# A minibinder interface on RsfS

## The starting interface

The target was the bacterial ribosomal silencing factor RsfS: MQGKALQDFVIDKIDDLKGQDIVTLDVKGKSSITDCMIICTGTSTRHVVSIANHVVQESRAAGLIPFGVEGENVADWVVVDLGDVIVHVMQEESRQLYELEKLWG

The starting design was a 67-residue helical minibinder: RRLKIRRFFFSIINLLRLRRENGDPESAIAKLESLIDEVTADDGDDTFEKEEIIAIIEKFKEILKKN

The two are predicted to dock like this:
Amino acid sequence: MQGKALQDFVIDKIDDLKGQDIVTLDVKGKSSITDCMIICTGTSTRHVVSIANHVVQESRAAGLIPFGVEGENVADWVVVDLGDVIVHVMQEESRQLYELEKLWG
Amino acid sequence: RRLKIRRFFFSIINLLRLRRENGDPESAIAKLESLIDEVTADDGDDTFEKEEIIAIIEKFKEILKKN
């Protein structure tokens, strides 16, 4: 599972747990890091962890093992590396501070 | 290894999160500057990847300086 199908899969899994303000950044041709970054907001550290873990667990169940997960222990910003897609699950304060969607677009 | 640029990217994220949360943006800026030195000294042949990471570090430094 890759490309648009992976993006749609991730968005669906974020929606399953009511992640907020989902933004998809197409960085293909703009970045060497990945093809797409998906950013969403969790309402608490627990919600952020829950969204990130759901994405990880459902990815694994679908046969796509994440390359890495960062930030689970202090969950104001958790990052899930799925290769072609990097998922950022953030609390609102961290999301507004770093303005990730403005870095590439 | 083949994900070197991604490893640097995640190092940036970890520096921002930990140092910012400790309430010392000046320390986080200094650590980001040290990371630029590490990226610059890296023995890889792909200068495009280095330039992207350095540009990201500079943008995050500016974000921290605004706060």

All structures, and every judgment of stronger, weaker or unchanged binding, were computed rather than measured.

Binder helix 1 lay across the target's β-sheet, where Phe9, Phe10 and Ile13 covered a patch including target Trp77, Val79 and Ile86. Binder Arg6 formed a salt bridge with target Asp81. Binder helix 3 ran from the target's Ser31–Ile33 loop to the surface around target Tyr98, Leu103 and Trp104.

Each design was made from the best one so far, called the reference. Residues below belong to the binder unless labelled as the target's.

## The Tyr98 surface and serine loop of the target

Design 1 combined Leu16→Tyr, Ile56→Leu and Ile63→Leu. Leu16 had touched target Trp77 and Tyr98, Ile56 target Trp104, and Ile63 target Leu97 and Tyr98. In predicted binding, the reference had a large advantage. The variant could not be placed reliably, so no contacts explained the loss.

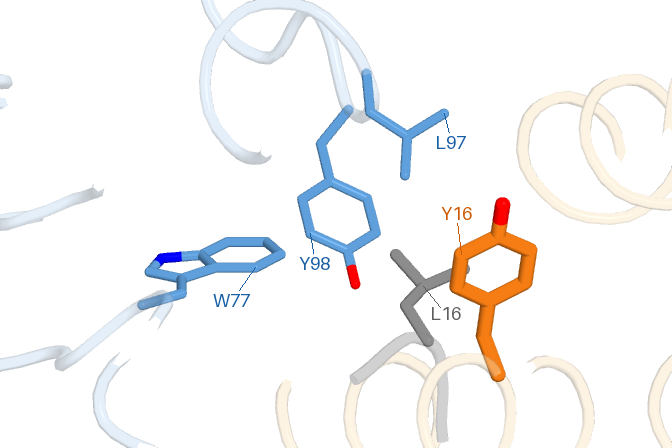
Leu16→Tyr near target Trp77 and Tyr98, with the old side chain gray, the new one orange and target residues blue. In every panel, a dashed line is a polar contact in that particular model; some don't hold up in repeat predictions, and the text doesn't count them.

Design 2 made the single substitution Glu52→Ala in helix 3. The glutamate had hydrogen-bonded to target Ser31 and the backbone of target Ser32. So edited, the binder was predicted to bind far less strongly. No dependable pose emerged, but alanine's side chain cannot form those bonds, suggesting that they anchored the helix.

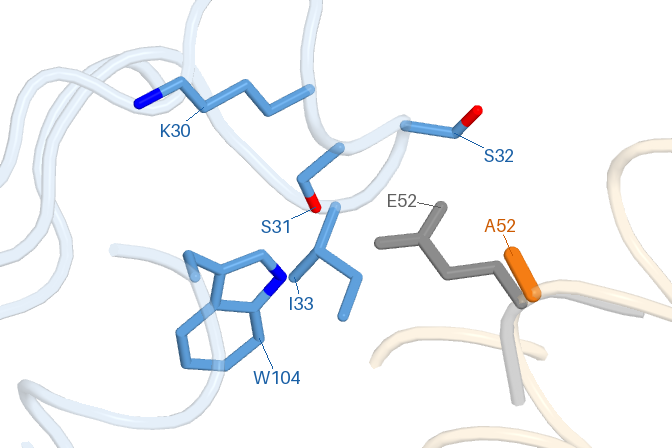
Glu52→Ala, laid onto the earlier pose, beside target Ser31, Ser32 and Ile33.

Design 3 brought together Arg17→Asn, Glu49→Ala and Lys59→Tyr. Arg17 had rested on target Gly71 and Lys59 on target Leu103, while Glu49 grazed target Ser32. Predicted binding was better than that of the reference, and all three were carried forward. Asn17 hydrogen-bonded to the backbone of target Trp77. Tyr59 bonded to the backbone of target Tyr98 and Glu99 and lay against target Lys102 and Leu103. Either backbone attachment could have supplied the gain.

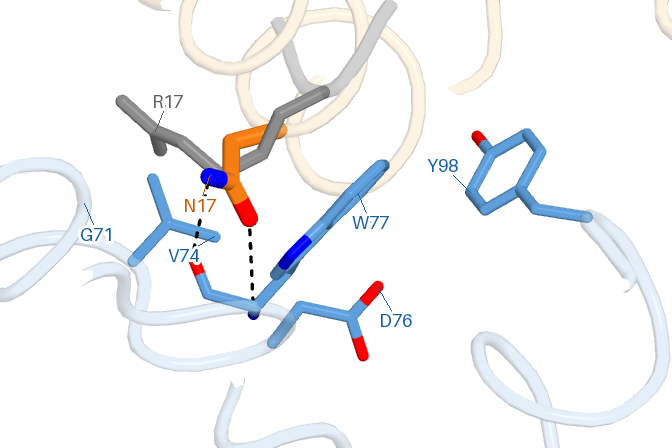
Arg17→Asn among target Gly71, Val74 and Trp77.

Design 4 introduced Phe60→Asp, where the ring had sat among target Trp77, Tyr98, Leu100 and Leu103. In the prediction, this looked like a large step backward. The variant had no reliable pose. Putting a carboxylate in this hydrophobic site probably cost both packing and hydration.

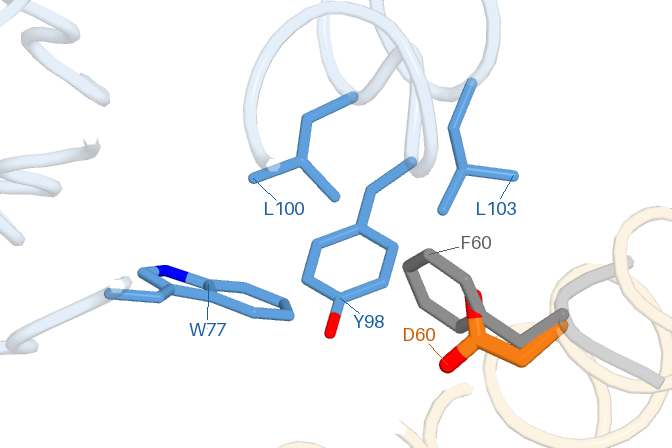
Phe60→Asp with target Trp77, Tyr98, Leu100 and Leu103.

## Around target Asp81 and Ile33

Design 5 carried Arg6→Asn, Phe9→His and Asn17→Ile. Arg6 had paired with target Asp81, Phe9 had contacted target Ile33, Met37, His88 and Trp104, and Asn17 had held the backbone of target Trp77. The modelled interaction lost strength against the reference. Asn6 replaced the salt bridge with a hydrogen bond, His9 kept only target Ile33 and Trp104, and Ile17 lacked the backbone bond. Any of these might have mattered.

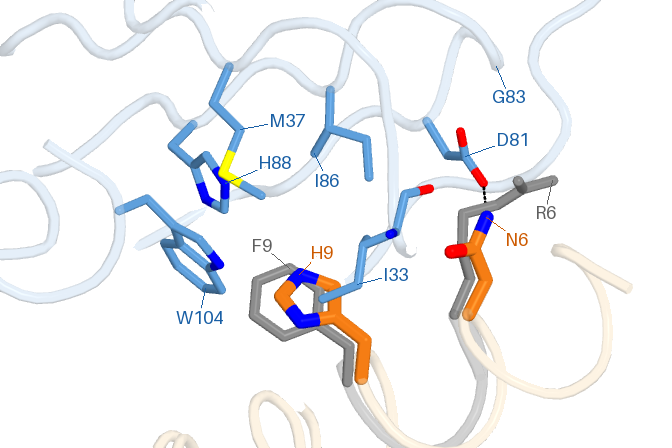
Phe9→His and Arg6→Asn near target Ile33, Asp81 and Trp104.

Design 6 comprised Arg2→Met, Arg6→Ser and Asp46→His. The arginines had formed salt bridges with target Asp35 and Asp81, respectively, and Asp46 had brushed target Ser32. The computed advantage in binding went to the reference. Met2 and His46 made no lasting contact, and Ser6 touched only target Gly68. Lost charge pairing was a likely cause.

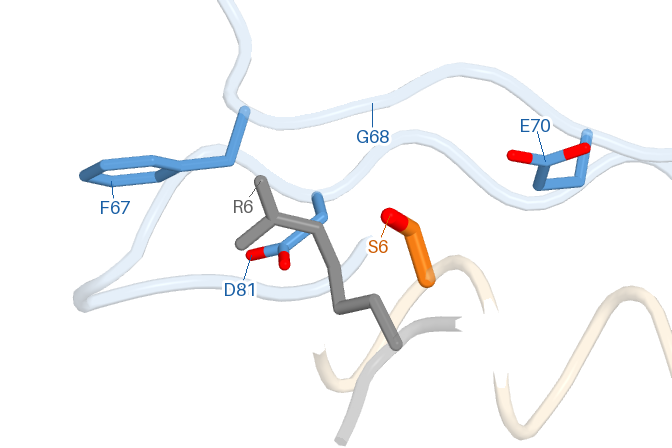
Arg6→Ser near target Gly68 and Asp81, with the old binder laid onto the new pose.

Design 7 paired Leu16→Phe with Glu52→Asp. Leu16 had lain against target Trp77 and Tyr98, and in this reference Glu52 bonded to target Trp104 as well as the serine loop. With these substitutions, the binder was expected to bind less strongly. Phe16 lost target Trp77, while Asp52 held the serines but lost target Ile33 and Trp104. The acid may have been too short, or the ring too rigid.

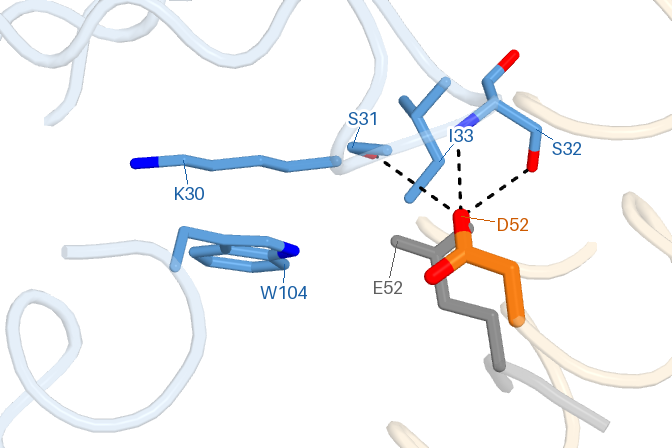
Glu52→Asp with target Ser31, Ser32 and Trp104.

Design 8 made Glu52→Pro alone, replacing the same link to target Ser31, Ser32 and Trp104. Computed binding was worse than that of the reference. Pro52 had no persistent target contact. Together with the alanine and aspartate designs, this suggested a need for both glutamate's hydrogen bonding and its reach.

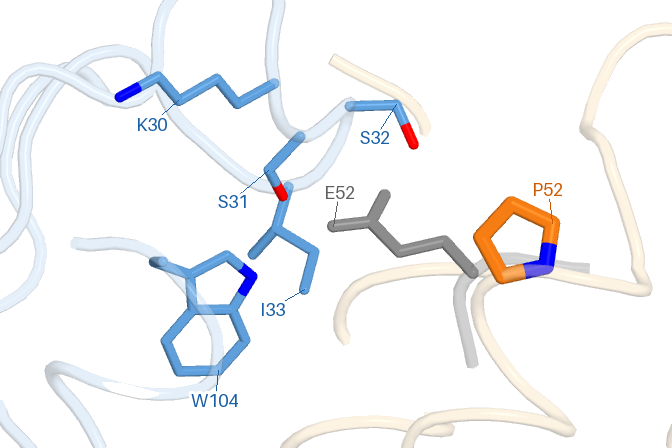
Glu52→Pro beside target Ser31, Ile33 and Trp104.

## The target's sheet and neighbouring aromatics

Design 9 combined Phe9→Val, Asn14→Leu and Leu64→Phe. Phe9 had occupied the site by target His88 and Trp104, Asn14 had grazed target Glu70, and Leu64 had no regular partner. As modelled, the variant looked like a step backward. The pose shifted, Val9 and Leu14 made no stable contact, and Phe64 only skimmed target Tyr98. Valine was plausibly too small to replace the ring.

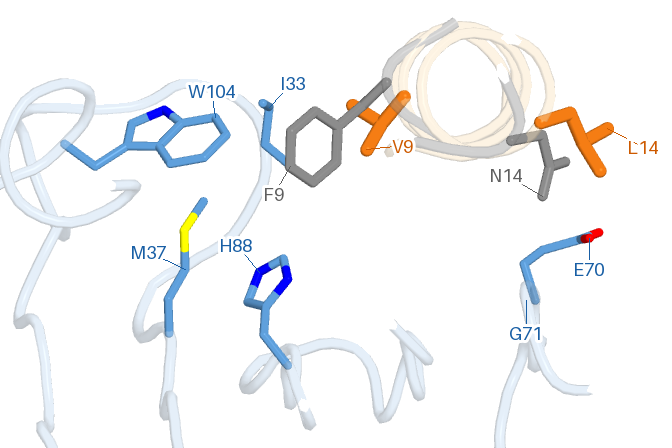
Phe9→Val and Asn14→Leu near target Glu70, His88 and Trp104.

Design 10 contained Asn17→Ala, Arg20→Ser, Tyr59→Trp and Phe60→Leu. Asn17 and Tyr59 had bonded to target backbone, Arg20 had paired with target Asp76 and Glu93, and Phe60 had spanned the site from target Trp77 to Leu103. The predicted interaction weakened relative to the reference. The salt bridges disappeared, as did the backbone bonds to target Trp77 and Glu99, and Leu60 reached only target Tyr98. The cost may have been shared among these losses.

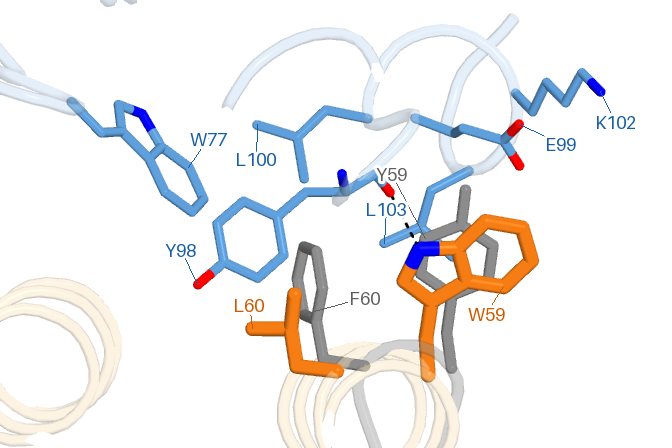
Tyr59→Trp and Phe60→Leu with target Trp77, Tyr98, Glu99 and Leu103.

Design 11 made Leu16→Met alone, at the position facing target Trp77 and Tyr98. The predicted advantage in binding went to the variant, which became the reference. Met16 kept the same partners, while Asn17 gained packing against target Trp77 and Tyr59 against target Tyr98. A flexible, unbranched chain probably fitted these rings more comfortably than leucine or the aromatics tried earlier.

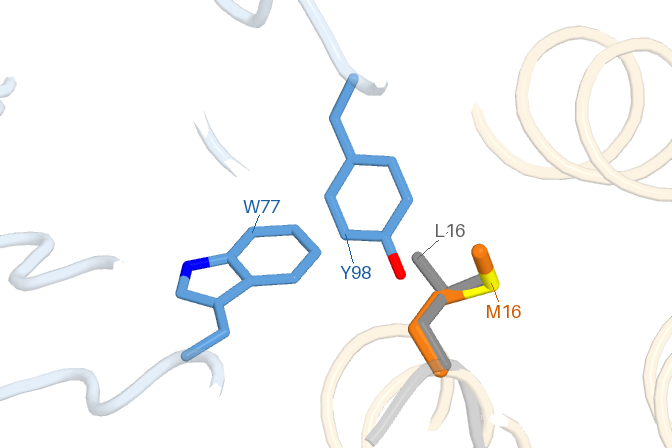
Leu16→Met beside target Trp77 and Tyr98.

Design 12 paired Ile13→Val with Arg19→Trp. Ile13 had touched target Trp77 and Val79, whereas Arg19 had no consistent contact. The edited binder was predicted to bind more strongly, and both substitutions were kept. Val13 retained its partners and added target Glu70, and Trp19 lay against target Leu97 and Tyr98. The added hydrophobic coverage was a plausible cause, although neither substitution was tested alone.

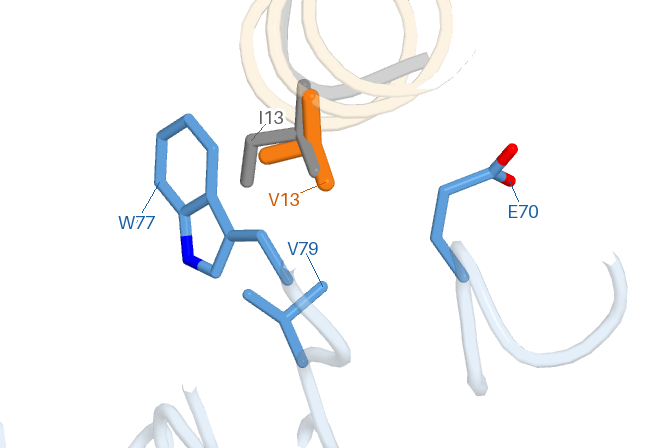
Ile13→Val with target Glu70, Trp77 and Val79.

Design 13 carried Trp19→Tyr, Ile56→Phe, Tyr59→Lys and Ile63→Tyr. Trp19 and Ile63 had covered target Leu97 and Tyr98, Ile56 had met target Leu103 and Trp104, and Tyr59 had held target backbone. Predicted binding was far worse than that of the reference. Tyr19 lost steady contact, Lys59 lacked the backbone bonds, and Phe60 left target Leu103. Phe56 and Tyr63 kept their partners, but their bulk may have disturbed the seating of helix 3.

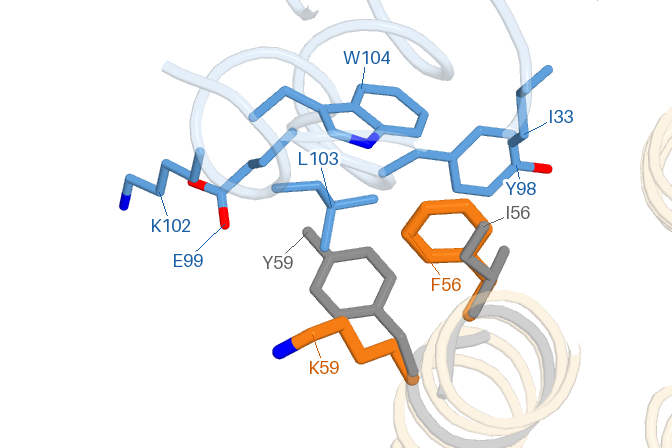
Ile56→Phe and Tyr59→Lys near target Tyr98, Leu103 and Trp104.

## The acidic surface around target Glu70 and Asp76

Design 14 combined Phe10→Arg, Val13→Ala and Ile56→Val. Phe10 had covered target Gly68, Glu70, Val79 and Asp81. Val13 had touched target Glu70, Trp77 and Val79, and Ile56 target Leu103 and Trp104. Computationally, this looked like a step backward. Arg10 formed a salt bridge with target Asp81, but Ala13 kept only target Trp77 and Val56 only target Trp104. Thinner packing may have outweighed the new charge pair.

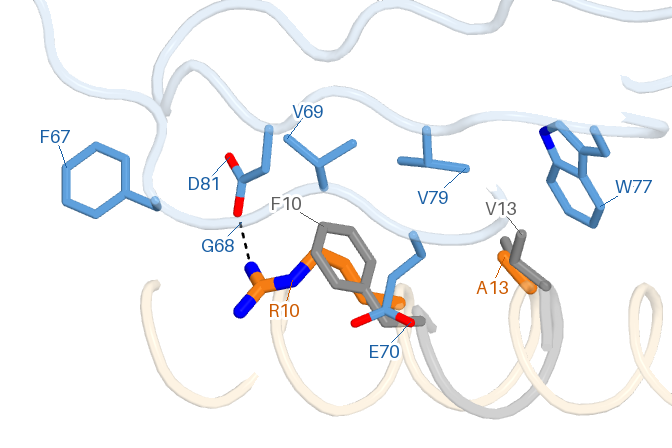
Phe10→Arg and Val13→Ala with target Glu70, Trp77, Val79 and Asp81.

Design 15 made Asn17→His alone. The asparagine had touched target Val74 and bonded to the backbone of target Asp76 and Trp77. The modelled interaction lost strength against the reference. His17 kept the bond to target Trp77, but traded target Val74 and Asp76 for target Glu70 and Gly71. The compact amide apparently matched this backbone better.

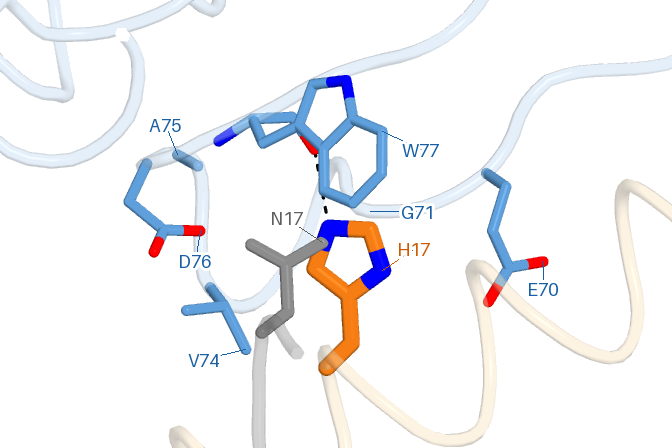
Asn17→His among target Glu70, Val74, Asp76 and Trp77.

Design 16 combined Phe10→Arg, Asn14→Arg, Phe48→Glu and Ile56→Val. Phe10 had lain by target Glu70 and Asp81, Asn14 on target Glu70, Phe48 on target Ser32, and Ile56 on target Leu103 and Trp104. The variant held the advantage in predicted binding and became the reference. Arg10 paired with target Asp81, Arg14 rested against target Glu70, Val56 kept its partners, and Glu48 only brushed target Ser32. Positive charge probably suited the acidic sheet. Design 14 shared Arg10 and Val56, so its loss may have reflected Ala13 or the absence of Arg14 and Glu48.

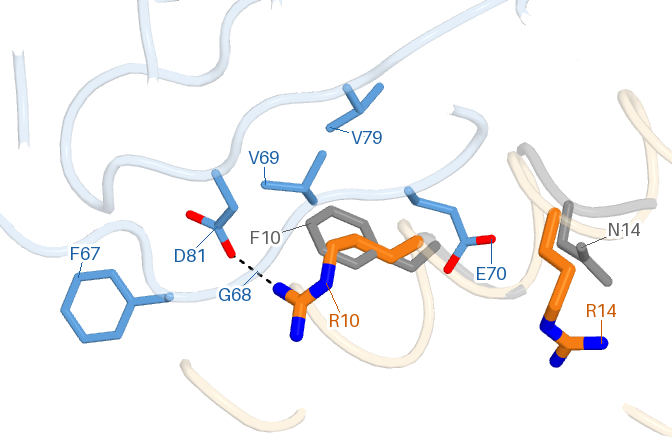
Phe10→Arg and Asn14→Arg near target Gly68, Glu70 and Asp81.

Design 17 comprised Leu3→Asp, Arg20→Glu, Glu21→Gln and Ala49→Lys. Leu3 had touched target Phe67, Arg20 had paired with target Asp76 and Glu93, Glu21 had met target Val74, and Ala49 had grazed target Ser32. So edited, the binder was expected to bind less strongly. Gln21 and Lys49 contacted the same partners, but Asp3 scarcely reached target Phe67. Glu20 bonded to target Ser94 and Tyr98 yet sat close to target Asp76, probably turning attraction into repulsion.

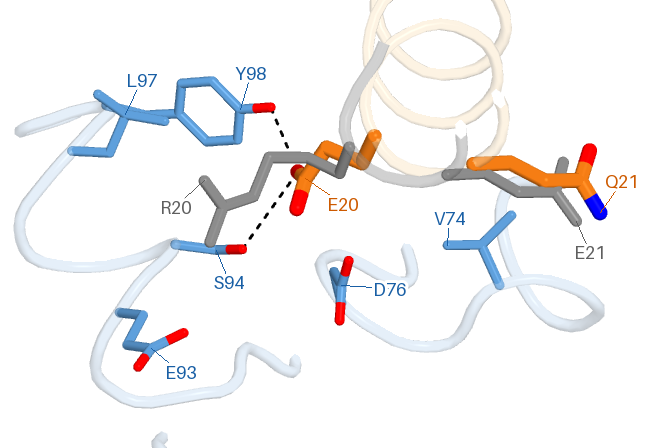
Arg20→Glu and Glu21→Gln with target Val74, Asp76 and Glu93.

## The whole interface

Design 16 was the best overall, with far better predicted binding than the start: RRLKIRRFFRSIVRLMNLWRENGDPESAIAKLESLIDEVTADDGDDTEAKEEIIAVIEYFKEILKKN

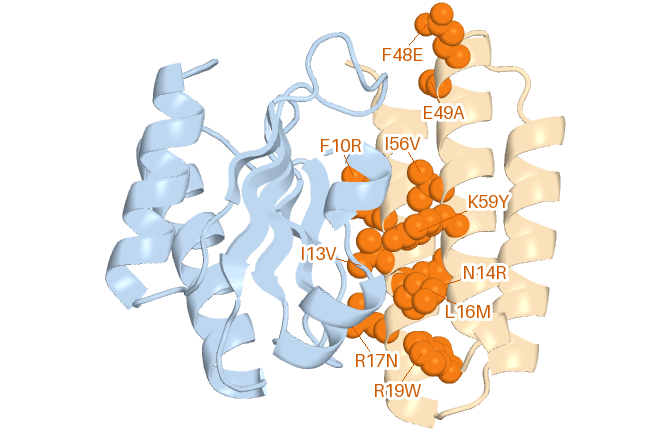
The final complex, with the target pale blue, the binder pale orange and side chains that differ from the start as orange spheres.

The predictions favored a hydrophobic centre over target Trp77, Tyr98, Leu103 and Trp104. It comprised phenylalanines at binder positions 9 and 60, a flexible methionine at 16, and branched aliphatic residues at 13, 56 and 63, with Trp19 at the edge.

Around that centre, they favored hydrogen-bonding groups of suitable reach: Glu52 at the target's serine loop, and Asn17 and Tyr59 at exposed target backbone. Arginines at 6, 10, 14 and 20 faced target Asp81, Glu70, Asp76 and Glu93. Single substitutions supported the choices at 16, 17, 52 and 60, while the other preferences were inferred from combinations.

The predictions disfavored an acid at 60, any tested replacement of Glu52, and histidine at 17. Less certainly, they argued against small side chains at 9, alanine at 13, aromatics at 16, 56 or 63, removing Arg6, and placing an acid beside target Asp76.